Q: The target is the bacterial small ribosomal subunit protein bS16: MVRIRLRRVGKKGQPTYRIVVVDSRNPRDGAYLDTVGFYNPRTDPPFIQVDGEKAKAWLQRGAQPSPAVAHILRKLGIGETGNRHEGPH

The starting nanobody, numbered sequentially, is: QVQLQESGGGLVQPGGSLRLSCAASGRTFSKYAMGWFRQAPGKGREFVASIDWSGDLTDYTDSVKGRFTISRDNAKNTMYLQMNNLKPEDTATYYCARARYGDLTTWEDEFAHWGQGTQVTVSS

Structure prediction before any mutation:
Amino acid sequence: MVRIRLRRVGKKGQPTYRIVVVDSRNPRDGAYLDTVGFYNPRTDPPFIQVDGEKAKAWLQRGAQPSPAVAHILRKLGIGETGNRHEGPH
Amino acid sequence: QVQLQESGGGLVQPGGSLRLSCAASGRTFSKYAMGWFRQAPGKGREFVASIDWSGDLTDYTDSVKGRFTISRDNAKNTMYLQMNNLKPEDTATYYCARARYGDLTTWEDEFAHWGQGTQVTVSS
Repeated sequence: MVRIRLRRVGKKGQPTYRIVVVDSRNPRDGAYLDTVGFYNPRTDPPFIQVDGEKAKAWLQRGAQPSPAVAHILRKLGIGETGNRHEGPH
Repeated sequence: QVQLQESGGGLVQPGGSLRLSCAASGRTFSKYAMGWFRQAPGKGREFVASIDWSGDLTDYTDSVKGRFTISRDNAKNTMYLQMNNLKPEDTATYYCARARYGDLTTWEDEFAHWGQGTQVTVSS
């Protein structure tokens, strides 16, 4: 299964993250299939950079975002299509 | 507010086994990564093992690889640490911790909630 997750890249005490795509069948390596963005929660406002076309393509292929990534994508309006949910965000 | 409670510690002979449990309160256990840390007297707290929100991804400090297994049961809001082939250097207070996010991490500064600790003593 293909997953989209946060990968820590910041220094001790300064967490920042790449948003990466990984194959869950190979959980032990640091290798990833792709990068789709960057997240720095420590700036005001928080810095979020996502390649929207790349993220959408991986989601359409069935990649499963972690809860944190799902939240980020929802804030940017990048997500699943076609499901009935309560009105606009 | 989440509360974490460790159990399963005790005194064991070298080569023995123990299974630690960490019960979490709250409704969102399955959204977060979890970890085990340990602290021996006179030493800093060190990373032992972690597991991501789904249970699919794990990591271990080198000294416990092959001997310790972290797992979780999201239906029971519980994380476990199976400790086999215990050695005197494994003697410590073991803490369970919940990370700020669901993604796998070994960084202590990403763990926001901590249990009270359970003592593991390995002695002949």

A: All structures and outcomes here are a model's predictions, plausible but untested by experiment.

Q: The first design combines L57V in CDR2 with L104V in CDR3. Both leucines graze the target's Arg5, and Leu57 also its Ser24. What happens?

A: Predicted binding is much weaker. Both valines still only brush the target, Val57 now also at Arg3 and Pro27. These light contacts don't explain the drop.

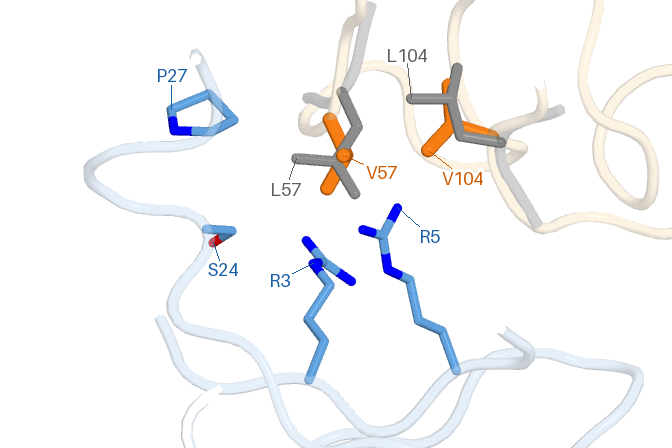
L57V and L104V near target Arg3, Arg5, Ser24 and Pro27, with old side chains gray, new ones orange and target residues blue. The close-ups each come from a single predicted structure, whose polar contacts are dashed; the description keeps to bonds found in a majority of the models.

Q: What about D103E with D109G, both in CDR3? Asp103 packs against target Arg5 and Leu6 and hydrogen-bonds to Ser66 and the Leu6 backbone. Asp109 forms a salt bridge with target Arg8 and hydrogen-bonds to the Gly13 backbone.

A: This is expected to be a much weaker binder, with no reliable pose. Glycine cannot replace the salt bridge, and glutamate may overreach, but either mutation could be responsible.

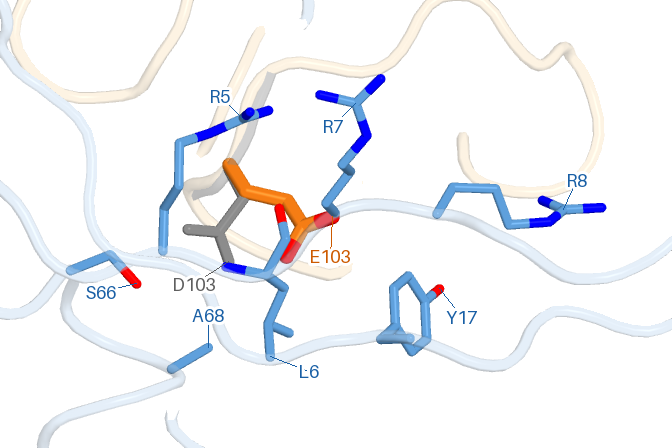
D103E, overlaid on the earlier pose, near target Arg5, Leu6 and Ser66.

Q: And D103G with Y101S? Tyr101, also in CDR3, lies against target Leu6, Tyr17 and Ala68 and hydrogen-bonds to Tyr39.

A: The pair is expected to reduce affinity sharply, and placement becomes uncertain. Losing both an aromatic ring and Asp103's hydrogen bonds probably leaves the loop poorly anchored.

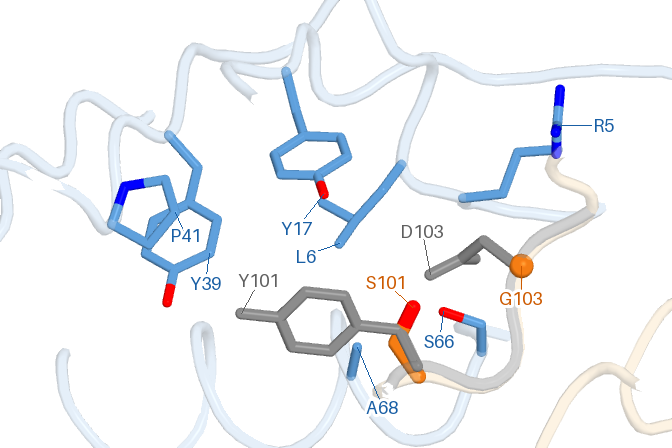
Y101S and D103G, overlaid on the earlier pose, near target Leu6, Tyr17 and Tyr39.

Q: Suppose D103N comes with S54T, where CDR2's Ser54 hydrogen-bonds to target Arg3?

A: Predicted binding is far weaker, without a dependable pose. Both changes look mild, but asparagine removes a negative charge beside target Arg5, which may matter.

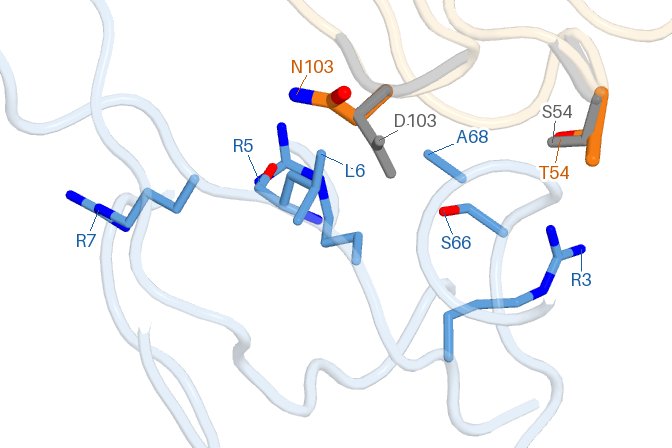
S54T and D103N, overlaid on the earlier pose, near target Arg3, Arg5 and Ser66.

Q: How do D109Q and E110M fare? Like Asp109, CDR3's Glu110 forms a salt bridge with target Arg8. It also packs against Arg8 and Tyr17 and hydrogen-bonds to the latter.

A: They are expected to hurt badly, and no convincing complex emerges. Target Arg8 loses its acidic partners, a likely cause.

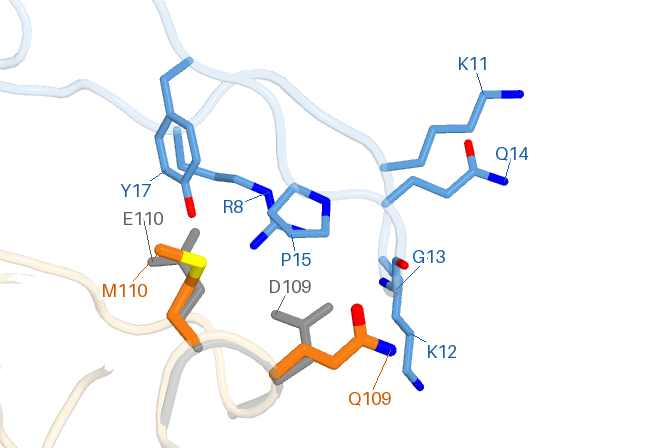
D109Q and E110M, overlaid on the earlier pose, near target Arg8, Gly13 and Tyr17.

Q: What about S54D and E110D, at the residues contacting target Arg3 and Arg8 respectively?

A: This is expected to be a stronger binder, and it becomes the running best. Asp54 forms a salt bridge with Arg3, Asp110 keeps the glutamate's contacts, and binder Asp56 gains a hydrogen bond to target Ser24. The added charge pairing is a plausible reason, though neither mutation is isolated.

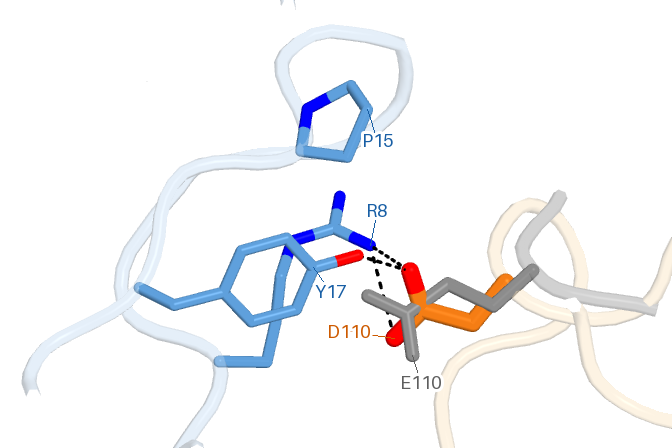
E110D beside target Arg8, Pro15 and Tyr17.

Q: On that background, what does D56Y do? Besides bonding to target Ser24, CDR2's Asp56 packs against Arg3 and forms a salt bridge with it.

A: Predicted binding is about the same, so the running best stands. Tyrosine keeps only the packing on Arg3, suggesting that the aspartate's polar contacts are dispensable.

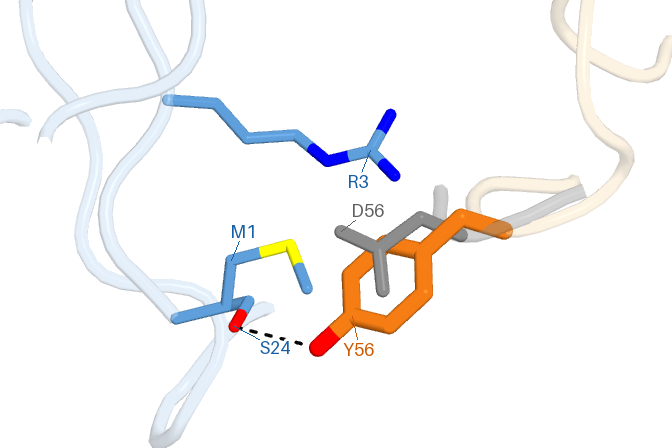
D56Y beside target Met1, Arg3 and Ser24.

Q: And L57R with L104K? Here Leu57 rests against target Arg5 and Ser24, while Leu104's backbone hydrogen-bonds to Arg5.

A: They are expected to reduce affinity greatly, leaving no trustworthy pose. An arginine-rich surface probably repels the added positive charges.

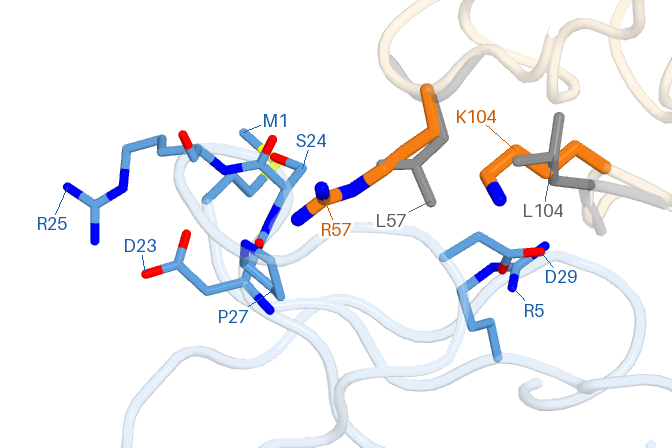
L57R and L104K, overlaid on the earlier pose, near target Arg5, Ser24 and Arg25.

Q: What if L57E is paired with Y101K, changing the leucine by target Arg5 and the tyrosine bonded to Tyr39?

A: Predicted binding is weaker. Glu57 keeps the packing and adds a salt bridge to Arg5. Lys101 still lies against target Leu6 and Tyr17 but loses Ala68 and the Tyr39 hydrogen bond, which may outweigh that gain.

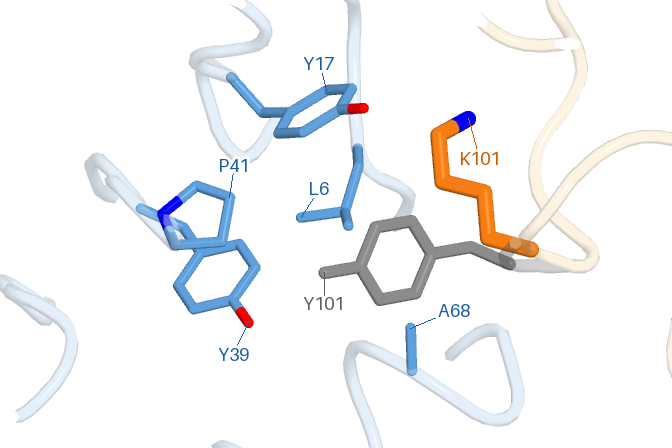
Y101K near target Leu6, Tyr17, Tyr39 and Ala68.

Q: How about D59N with D103E? CDR2's Asp59 has no lasting target contact, whereas Asp103 bonds to target Leu6 and Ser66.

A: This is expected to be a far weaker binder. Asn59 makes no stable contact either, and Glu103 keeps the aspartate's partners. However, binder Asp56 loses its packing on target Arg3 and its bond to Ser24, and Leu57 also leaves Ser24. The longer glutamate may shift the nanobody, though D59N could contribute.

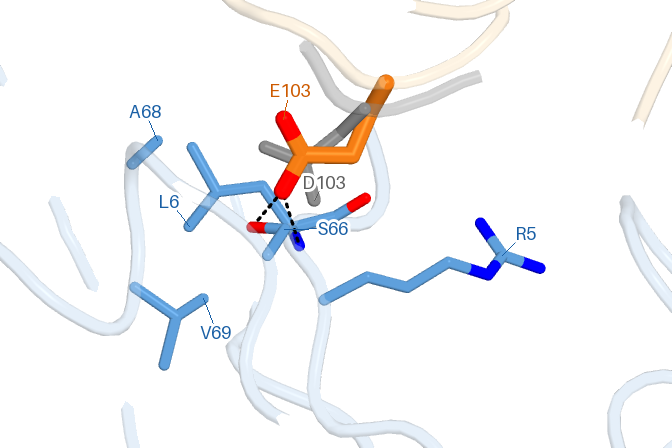
D103E near target Arg5, Leu6 and Ser66.

Q: And D59N with D109E, lengthening the acid that contacts target Arg8 and Gly13?

A: Predicted binding is much weaker, and the pose is unresolved. Position 109 keeps its charge, so either its reach matters or losing Asp59 has an indirect cost.

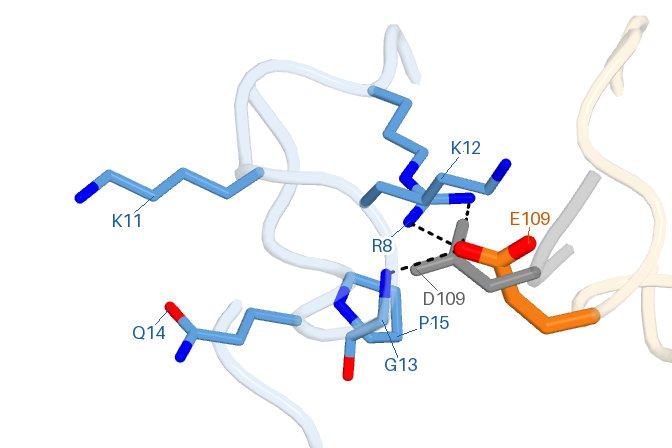
D109E near target Arg8, Lys12 and Gly13.

Q: What does D103N do alone, at the aspartate tucked against target Arg5 and Leu6?

A: It is expected to hurt severely, with no reliable placement. Asparagine is nearly the same size, so the site seems to need the carboxylate's charge or its ability to accept hydrogen bonds.

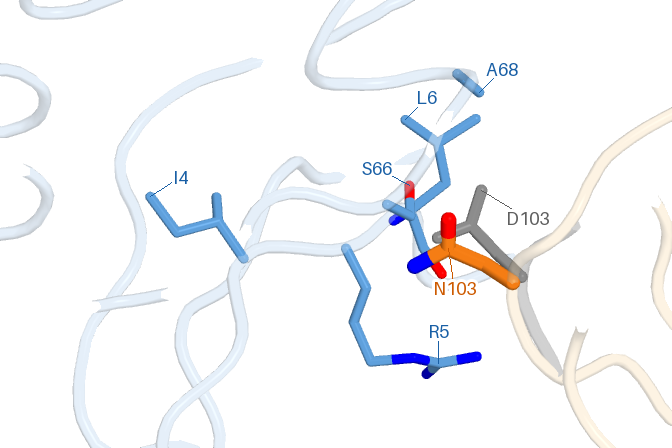
D103N, overlaid on the earlier pose, near target Arg5, Leu6 and Ser66.

Q: What about D56S with L104F? Asp56 contacts target Arg3 and Ser24, and Leu104's backbone bonds to Arg5.

A: The pair is expected to reduce affinity. Ser56 hydrogen-bonds to Arg3, but Phe104 merely grazes Arg5. Binder Tyr101 loses target Leu6 and its bond to Tyr39, touching Pro41 instead. Binder Leu57 trades target Ser24 for Pro27, and Lys31 meets target Pro67. The bulky ring may displace CDR3.

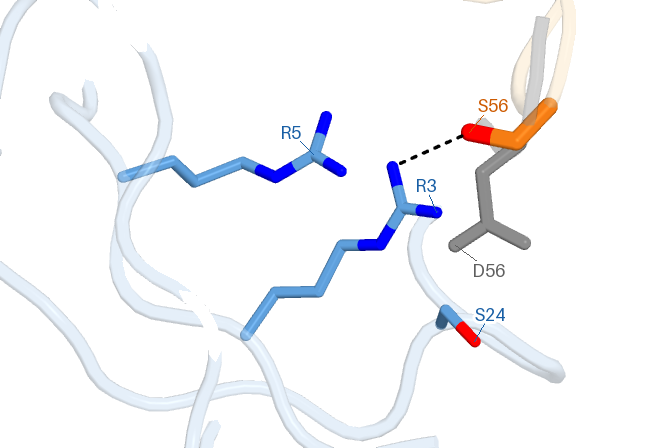
D56S near target Arg3, Arg5 and Ser24.

Q: And D56N alone, turning that acid beside target Arg3 and Ser24 into an amide?

A: It is expected to enhance affinity and joins the running best. Asn56 retains only the packing on Arg3, so the contacts don't explain the gain. Perhaps it eases charge crowding beside binder Asp54.

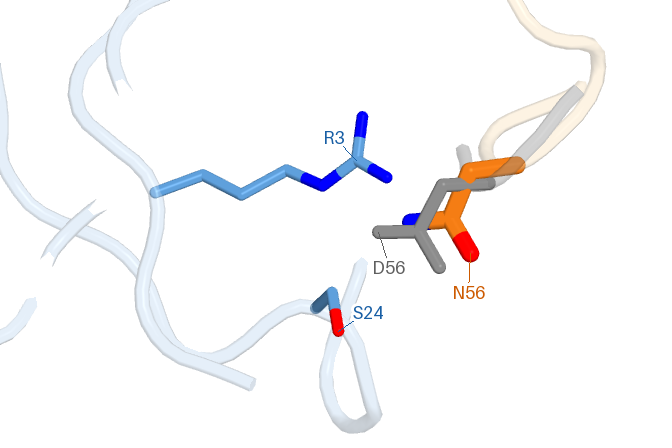
D56N beside target Arg3 and Ser24.

Q: What does D54E do, given Asp54's salt bridge with target Arg3?

A: Predicted binding is weaker. The bridge survives, but binder Asn56 loses its packing on Arg3, and Leu104 its backbone bond to target Arg5. The extra length probably nudges neighboring contacts apart.

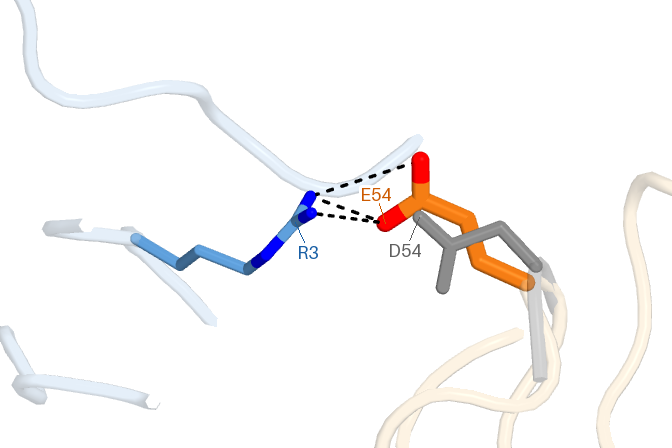
D54E beside target Arg3.

Q: How does L104W fare, at the leucine whose backbone bonds to target Arg5?

A: It is expected to be a much weaker binder. Trp104 loses that bond and only skims target Arg5, Leu6 and Pro27. Binder Tyr101 gives up Leu6, Ala68 and its Tyr39 bond for Pro41, while Lys31 meets target Pro67. This echoes the phenylalanine design, suggesting that large rings here unseat the loop.

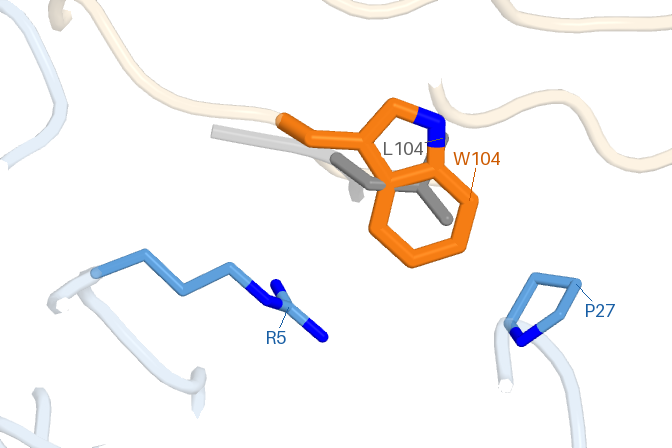
L104W near target Arg5 and Pro27.

Q: And N56E with D109W? Asn56 lies against target Arg3, and Asp109 contacts Arg8 and Gly13.

A: Predicted binding is far weaker, with no credible pose. Tryptophan cannot form Asp109's salt bridge, a likely cost, although Glu56 may share the blame.

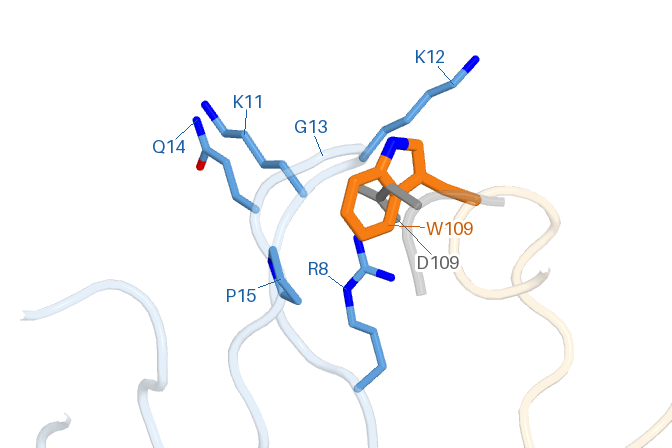
D109W near target Arg8, Lys12 and Gly13.

Q: What about D109Y alone, at that same partner of target Arg8 and Gly13?

A: It is expected to reduce affinity sharply, and the nanobody cannot be placed with confidence. This isolates position 109, where a compact acid apparently suits the basic target loop better than a neutral ring.

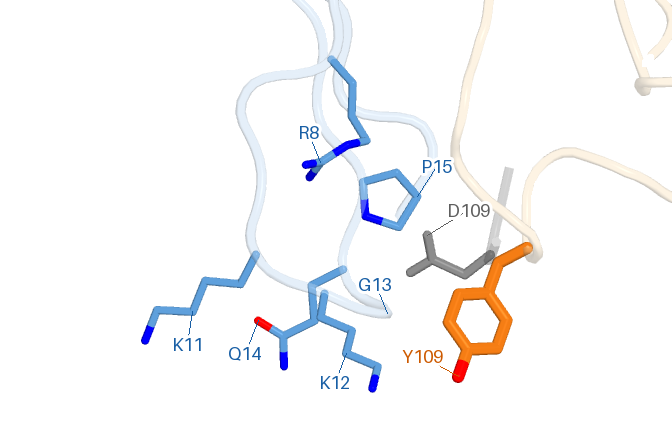
D109Y near target Arg8, Lys12 and Gly13.

Q: How do L57D and G102S fare? Leu57 now only brushes target Arg5 and Ser24, and CDR3's Gly102 has no persistent contact.

A: They are expected to help, and both enter the running best. Asp57 just grazes Arg5, while Ser102 packs against target Pro67 and hydrogen-bonds to Ser66 and the Ala68 backbone. Those bonds at the start of a helix may explain the gain, though the mutations are not separated.

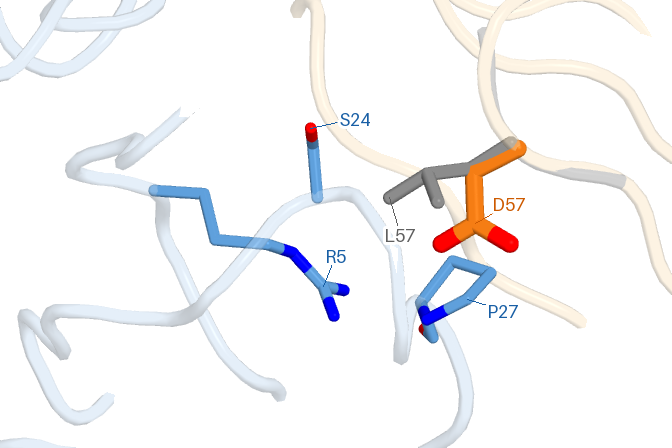
L57D near target Arg5, Ser24 and Pro27.

Q: Which design is best overall?

A: The one carrying S54D, D56N, L57D, G102S and E110D. Its interface is modelled confidently, and its predicted binding is much stronger than the starting nanobody's: QVQLQESGGGLVQPGGSLRLSCAASGRTFSKYAMGWFRQAPGKGREFVASIDWDGNDTDYTDSVKGRFTISRDNAKNTMYLQMNNLKPEDTATYYCARARYSDLTTWEDDFAHWGQGTQVTVSS

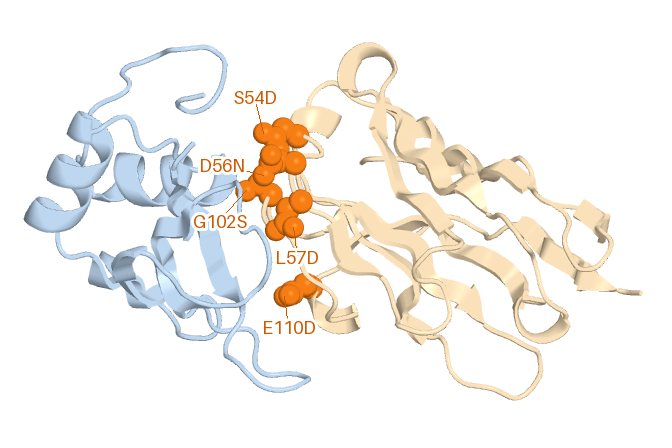
The final complex, with the target pale blue, the binder pale orange and the changed side chains as orange spheres.

Q: What does this target want from a binder?

A: The predictions favor short acids facing its arginines: binder Asp52 and Asp54 at Arg3, Asp103 by Arg5, Leu6 and Ser66, and Asp109 and Asp110 at Arg8. Position 56 does better with neutral asparagine.

They also favor keeping binder Tyr101 against target Leu6, Tyr17, Tyr39 and Ala68, with a small hydrogen-bonding serine at 102 and leucine at 104. Binder Trp53 on target Pro67 and Trp107 against Arg8, Lys11 and Lys12 supply further packing, though neither is varied.

The changes they disfavor are replacing Asp103 or Asp109, lengthening Asp54, putting large rings at 104, and adding positive charge near target Arg5.